The starting design is a 74-residue minibinder that rests its second and third helices against a DUF4406 domain-containing protein.

Target sequence: MKSKLLIGVVGYCPPTKFDIHLANKMINEAYDIIEKKFPETPKMVVSGLTNVGVLKIAYEQAILRKWSTKGVACSLANNYPLFPVDEQIIIGDNWGDESEEFLLNLDCMIRIGMGDQSIRECNIIREKGLPTFEYNLPAL

Starting binder sequence: SLTPEEKATIILKKVSKLVEKLLKEGVTNVNKLKRKGIELLVDEFPDLDPDDFSELVDAVMNEVDIVVKRFREQ

Predicted complex (target, then binder):
Amino acid sequence: MKSKLLIGVVGYCPPTKFDIHLANKMINEAYDIIEKKFPETPKMVVSGLTNVGVLKIAYEQAILRKWSTKGVACSLANNYPLFPVDEQIIIGDNWGDESEEFLLNLDCMIRIGMGDQSIRECNIIREKGLPTFEYNLPAL
Amino acid sequence: SLTPEEKATIILKKVSKLVEKLLKEGVTNVNKLKRKGIELLVDEFPDLDPDDFSELVDAVMNEVDIVVKRFREQ
Repeated sequence: MKSKLLIGVVGYCPPTKFDIHLANKMINEAYDIIEKKFPETPKMVVSGLTNVGVLKIAYEQAILRKWSTKGVACSLANNYPLFPVDEQIIIGDNWGDESEEFLLNLDCMIRIGMGDQSIRECNIIREKGLPTFEYNLPAL
Repeated sequence: SLTPEEKATIILKKVSKLVEKLLKEGVTNVNKLKRKGIELLVDEFPDLDPDDFSELVDAVMNEVDIVVKRFREQ
């Protein structure tokens, strides 16, 4: 059996505000497309660990689909509520220290919003020739 | 049909019992207990709209924390 399909999700976190319902719709649209394209491969959502913002939606919608979850973050994530992921990696003490590990082995990426780090990380995945699902959700 | 409050009452009672059972069986990893609670929520109410689901997930995680704290203080 194939290993899990690793779906990266990046997007807005506090203090950035956004339309939660629209973000939810965007995430589910991307998840639906991925499920149709890879119907037999088990899925794992890989995100930034914290139970806030876009990441919260991504993890919750993954659980609803009975997908696995993984979090990759630096130690500053411990200052936030954490999602109870199946696999957790903490690397470094500054935001961005975790980026290389987060991007490692992703099969695709979903970007919700226009944060600088989110755009840079999604561009790295696109430059590898991997599928990206990019949504320019406005910040409120 | 059930109100969000009635659904919360049902799921938190079931989560509390599940977590107590798992703790007695030696499962002490809080993240695993929370995942089991959320899985129970999904099985019990699979058709929740996103706002209701998110609210109940938060409630389940809080209930797990309460049960774990109570167990450790015995």

Binder residues N31, K34, R35 and M61 gather around target loop residue P84, and R35 also hydrogen-bonds to the backbone of target V85 and pairs with target D86. Binder I38, V42 and F53 cover a helical patch formed by target E60, I63 and L64. Binder D43 and D58 form salt bridges with target K66 and K56, respectively, while binder P50, D51 and S54 meet target N24, H21 and E60. All structures here are computed, and every gain, loss or lack of change is likewise a prediction rather than a measurement. Each variant is compared with the parent, the best design up to that point.

The first variant combines V to S at position 42, F to W at position 53 and D to E at position 58, and ranks far lower. Binder S42 only grazes target L64, which valine packed against, and E58 loses the salt bridge to target K56. W53 keeps the phenylalanine's contacts, but binder S54 shifts its hydrogen bond from target E60 to K56. Reduced nonpolar cover and the lost charge pair may both contribute.

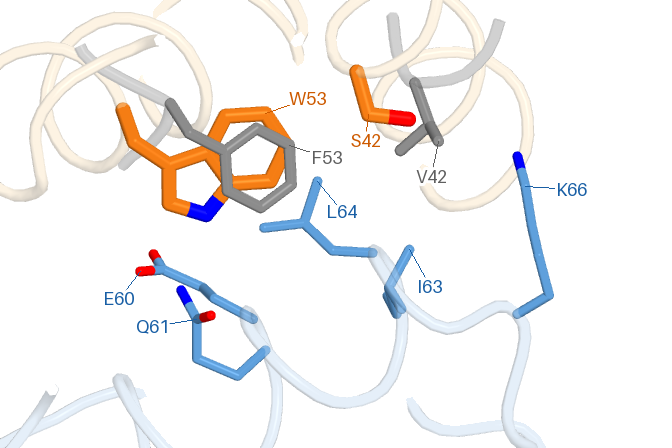
F to W at 53 and V to S at 42 near target E60, I63, L64 and K66, with old side chains gray, new ones orange and target residues blue. Here and below, any dashes link polar atoms that lie close in one sampled model; the discussion ignores those that don't recur across predictions.

L to M at position 2, N to Q at position 31 and I to A at position 38 together give a predicted loss. Binder position 2 has no stable target contact, and Q31 still lies against target P84. A38, however, hardly reaches target I63, and binder R35 loses its packing on target P84 and V85. Although binder F53 now touches I63, shortening I38 is a plausible cause, which this combination cannot isolate.

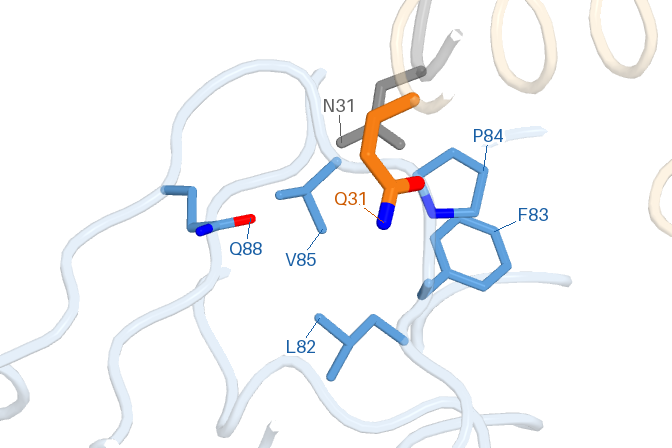
N to Q at 31 beside target F83, P84 and V85.

With R to Q at position 35, V to I at position 42 and D to E at position 43, the ranking is essentially unchanged. Binder Q35 replaces the arginine's salt bridge to target D86 with a hydrogen bond and also bonds to the backbone of target P84 and V85. I42 keeps the contact with target L64, E43 loses that with target K66, and binder D58 gains a hydrogen bond to target N51. Neither lost salt bridge seems indispensable, though opposing effects could cancel.

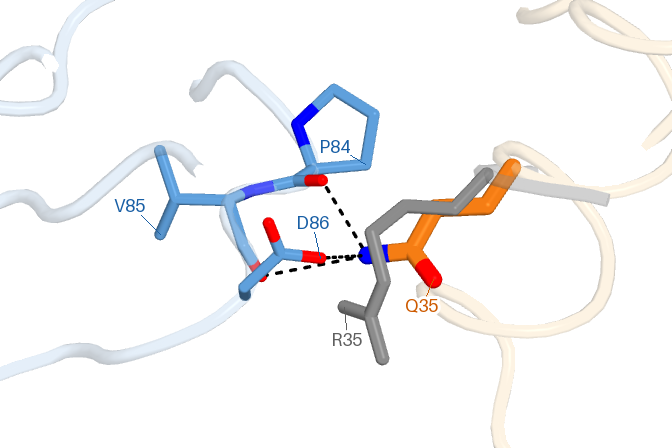
R to Q at 35 beside target P84, V85 and D86.

Combining N to E at position 31, V to E at position 57 and D to K at position 58 produces a large predicted loss. The binder cannot be placed reliably, so any explanation rests on the parent. There, binder N31 touches target P84, V57 lies just beside target E60, and D58 pairs with target K56. The mutations at 57 and 58 would each bring like charges together, which may disrupt docking.

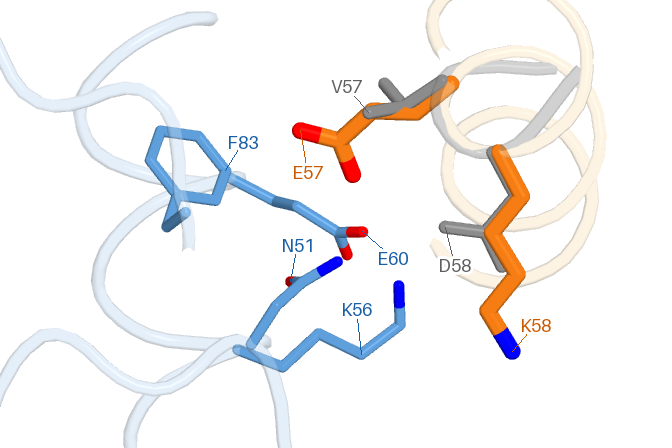
D to K at 58 and V to E at 57, laid onto the parent's pose near target N51, K56, E60 and F83.

The next variant carries R to K at position 35, S to N at position 54 and D to W at position 58, and the modelled interface deteriorates sharply. Again no dependable pose emerges. In the parent these binder positions make polar contacts with target D86, E60 and K56, respectively. Tryptophan cannot replace the salt bridge to K56 and needs much more room, but the responsible mutation is uncertain.

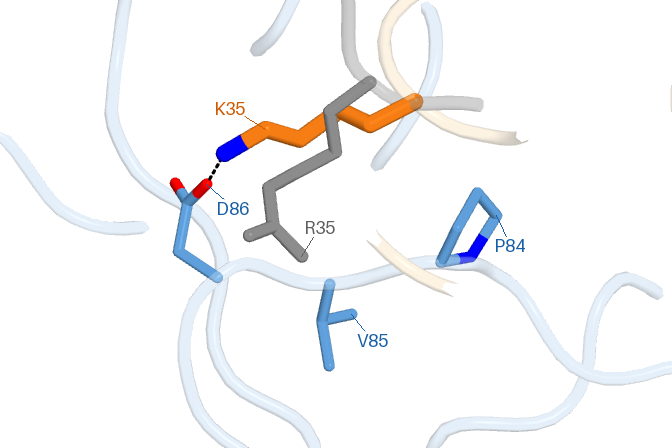
R to K at 35 with target P84, V85 and D86.

N to V at position 31 makes no appreciable difference to the ranking. Valine packs against target P84 as asparagine did, while binder R35 loses its packing on target V85. This position apparently accepts a small polar or nonpolar side chain, and the starting design remains the parent.

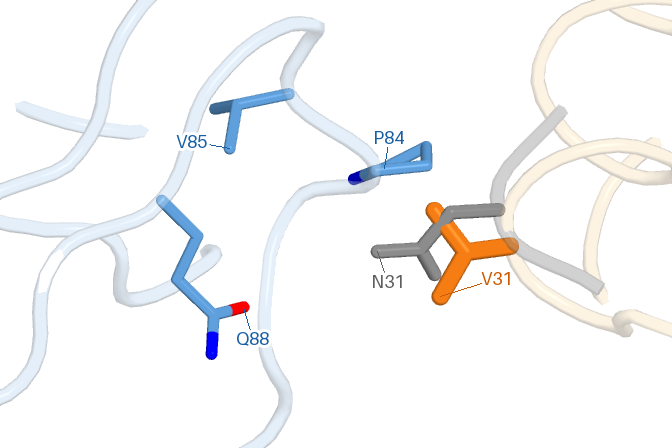
N to V at 31 near target P84, V85 and Q88.

M to I at position 61 brings a predicted gain and is carried forward. Both side chains rest on target P84, and binder D58 picks up a hydrogen bond to target N51. That bond also appeared in an earlier neutral variant, so it is unlikely to be the whole explanation. A compact, branched side chain may fit the proline ring better than flexible methionine.

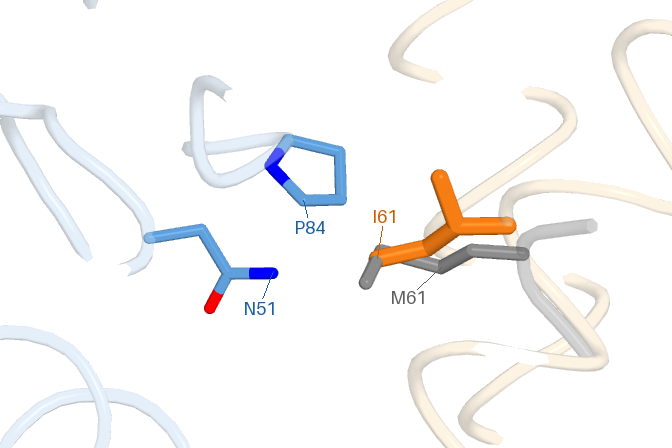
M to I at 61 beside target N51 and P84.

On the new parent, K to E at position 21 leaves the ranking level. This residue lies in the binder's first helix and has no lasting target contact in either form, which probably explains why reversing its charge matters little.

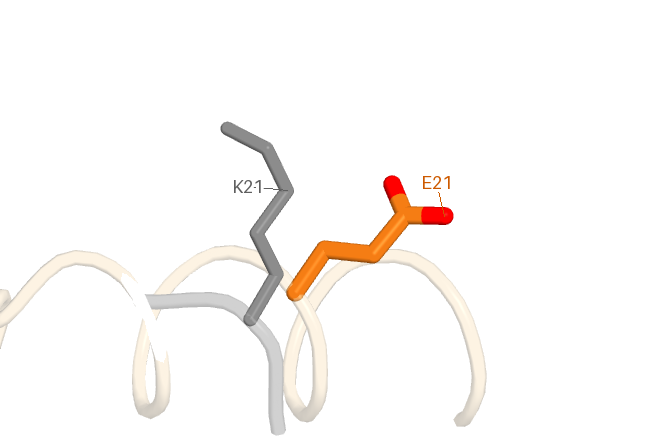
K to E at 21, with no target residue close enough to be drawn.

The variant with K to Y at position 34 ranks far lower. Tyrosine packs against target P84, as lysine did. Neighbouring binder R35 gives up its packing on target P84 and D86 and moves its backbone hydrogen bond from target V85 to W67. A rigid ring may suit the edge of this loop poorly, but the contacts alone do not account for so large a drop.

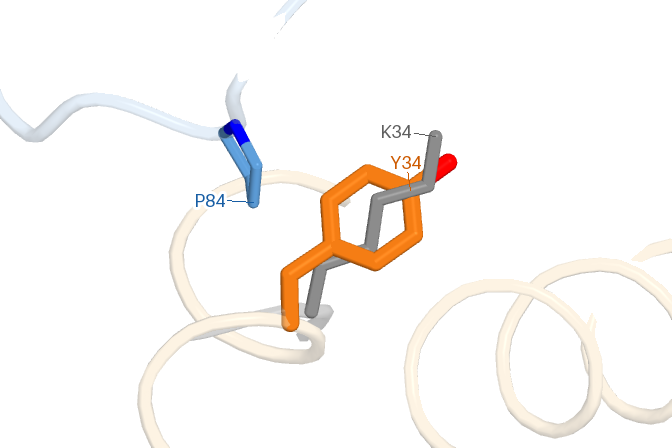
K to Y at 34 beside target P84.

The modelled interface deteriorates with R to K at position 35, P to L at position 50 and I to V at position 61. Binder K35 retains the salt bridge to target D86 but loses the arginine's contacts with target P84 and V85. L50 extends from target N24 to I20 and H21, and V61 stays on target P84. Lysine's more limited hydrogen bonding could be responsible, as could removing a proline from the start of the binder's third helix.

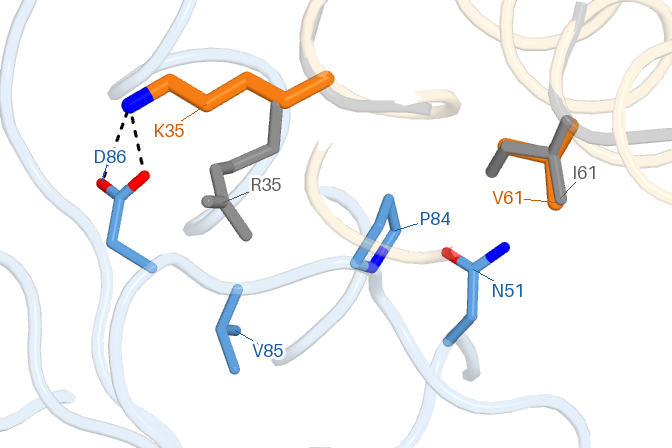
R to K at 35 and I to V at 61 near target N51, P84, V85 and D86.

I to L at position 61 is predicted to be neutral. Leucine preserves the packing on target P84, suggesting that the exact branching is unimportant. The parent keeps isoleucine.

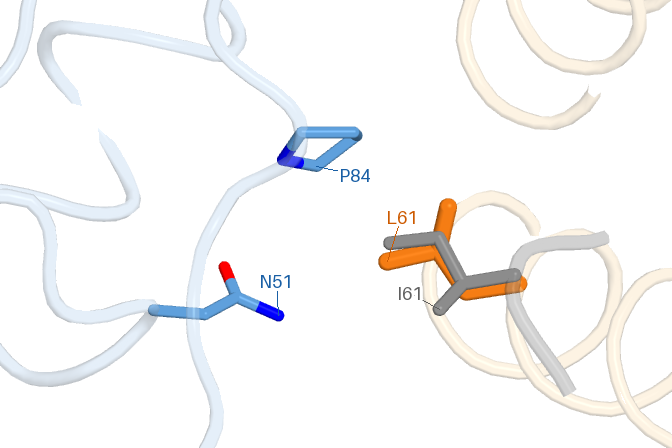
I to L at 61 beside target N51 and P84.

A large predicted loss follows I to Y at position 61. Where isoleucine sat against target P84, tyrosine only brushes target N51, F83 and P84. Binder R35 and D58 also lose their hydrogen bonds to target V85 and N51, respectively. The ring is probably too bulky to settle here without disturbing its neighbours.

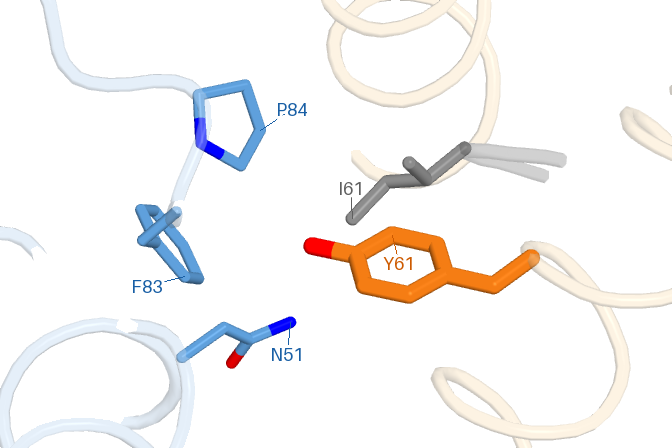
I to Y at 61 near target N51, F83 and P84.

With F to A at position 53, the design ranks far lower and has no reliable docked position. In the parent, binder F53 spans target E60 and L64. Because this is a single mutation, it suggests that the interface needs a side chain here long enough to reach the target helix.

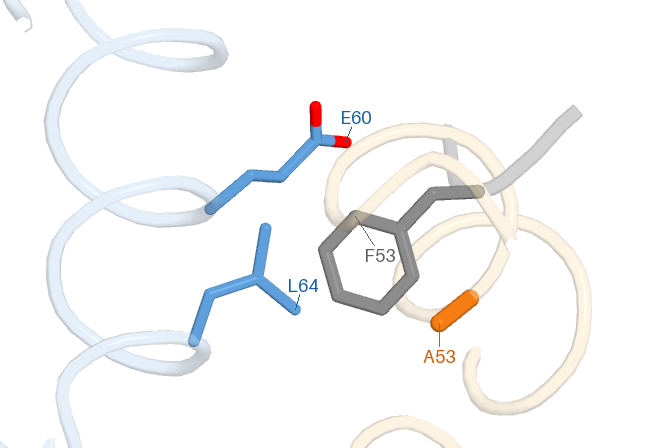
F to A at 53, laid onto the parent's pose beside target E60 and L64.

V to F at position 42 improves the modelled interface, and this variant becomes the parent. Phenylalanine packs against target L64, as valine did, and may cover this nonpolar surface more fully. Binder S54 gains a hydrogen bond involving backbone with target K56. Binder R35 moves toward target I63 and the W67 backbone, losing its packing on target P84 and D86 and its bond to V85. A similar shift accompanied tyrosine at 34, so that movement alone does not determine the outcome.

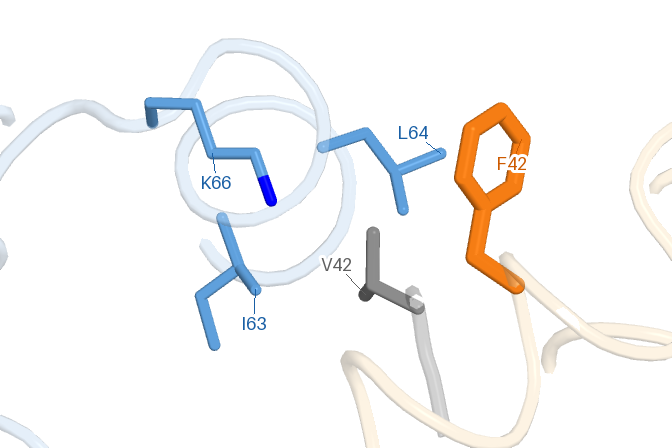
V to F at 42 near target I63, L64 and K66.

E to F at position 5, D to I at position 51 and F to R at position 53 together yield a predicted gain, and all are carried forward. Binder F5 makes no persistent target contact. I51 packs against target I20 and H21, which aspartate hardly touched in the parent. R53 gives up target L64 but still lies along target E60, now forming a salt bridge with it and a hydrogen bond with target N24. Binder F42 spreads onto target E60 and I63, binder D43 regains its pairing with target K66, and binder S54 loses its bond to E60. Arginine seems to supply both reach and complementary charge, although no single mutation can be credited.

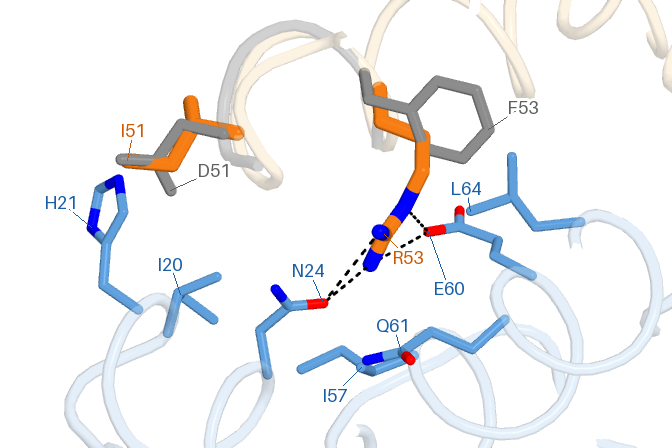
F to R at 53 and D to I at 51 near target I20, H21, N24, E60 and L64.

The ranking holds steady with D to L at position 43. The salt bridge to target K66 disappears, and leucine finds no replacement contact. As the earlier glutamate variant hinted, this charge pair seems to contribute little.

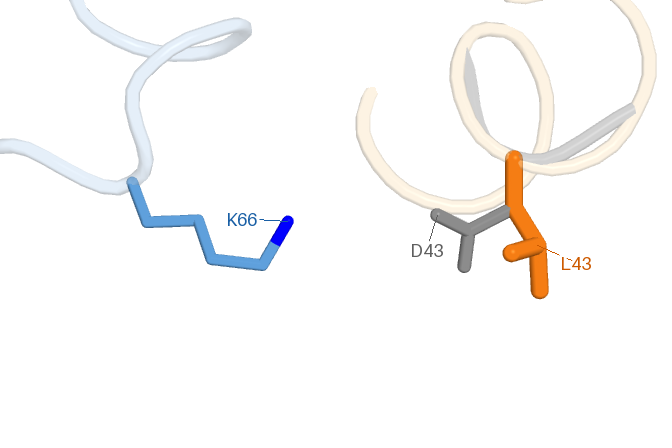
D to L at 43 beside target K66.

Tried again on the current parent, I to L at position 61 gives neither a predicted gain nor a loss. Leucine again lies against target P84, so the tolerance survives the changes elsewhere in the binder.

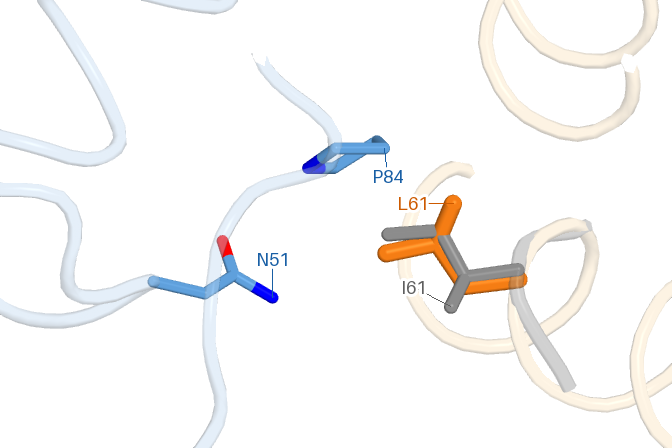
I to L at 61 with target N51 and P84.

I to V at position 61 also ranks level with the parent, which is retained. Valine still reaches target P84, and binder S54 gains packing on target K56. This suggests that valine was not the main problem when combined with K35 and L50, although that parent was different.

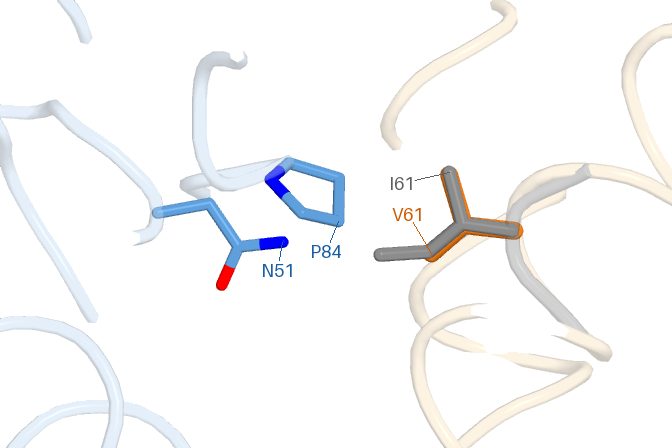
I to V at 61 beside target N51 and P84.

The best design overall carries E to F at position 5, V to F at position 42, D to I at position 51, F to R at position 53 and M to I at position 61. It ranks far higher than the starting design, and its interface is predicted with confidence.

Final binder sequence: SLTPFEKATIILKKVSKLVEKLLKEGVTNVNKLKRKGIELLFDEFPDLDPIDRSELVDAVINEVDIVVKRFREQ

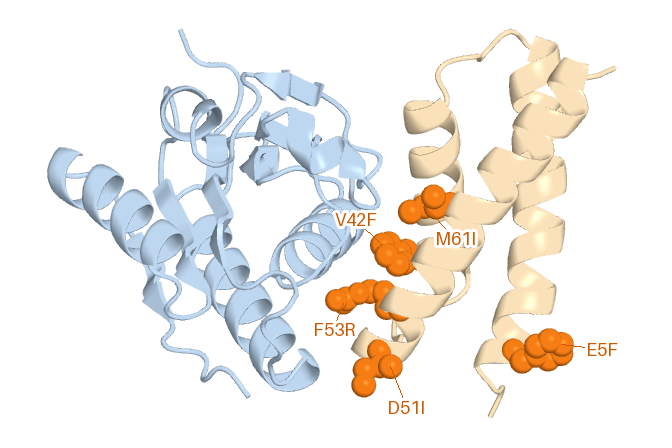
The whole final complex, with the target pale blue, the binder pale orange and side chains that differ from the start shown as orange spheres.

For this target, the predictions favor nonpolar cover of its I63 and L64, supplied by binder phenylalanine at 42 and isoleucine at 38. Against target P84, they favor isoleucine, leucine or valine at binder position 61, with lysine retained at 34. Binder position 53 appears to need a long side chain along target E60, and arginine there does well in combination with isoleucine at 51 against target I20 and H21. Arginine at binder position 35 and aspartate at 58 complement target D86 and K56, though glutamine at 35 is tolerated in one combination. Binder positions 21, 31 and 43 appear more permissive.

The clearest mutations to avoid, by prediction, are tyrosine at binder position 34 or 61 and alanine at 53. Shrinking 38 or 42, placing lysine at 35 and replacing the aspartate at 58 also accompany predicted losses, but only in combinations, so those cautions are less certain.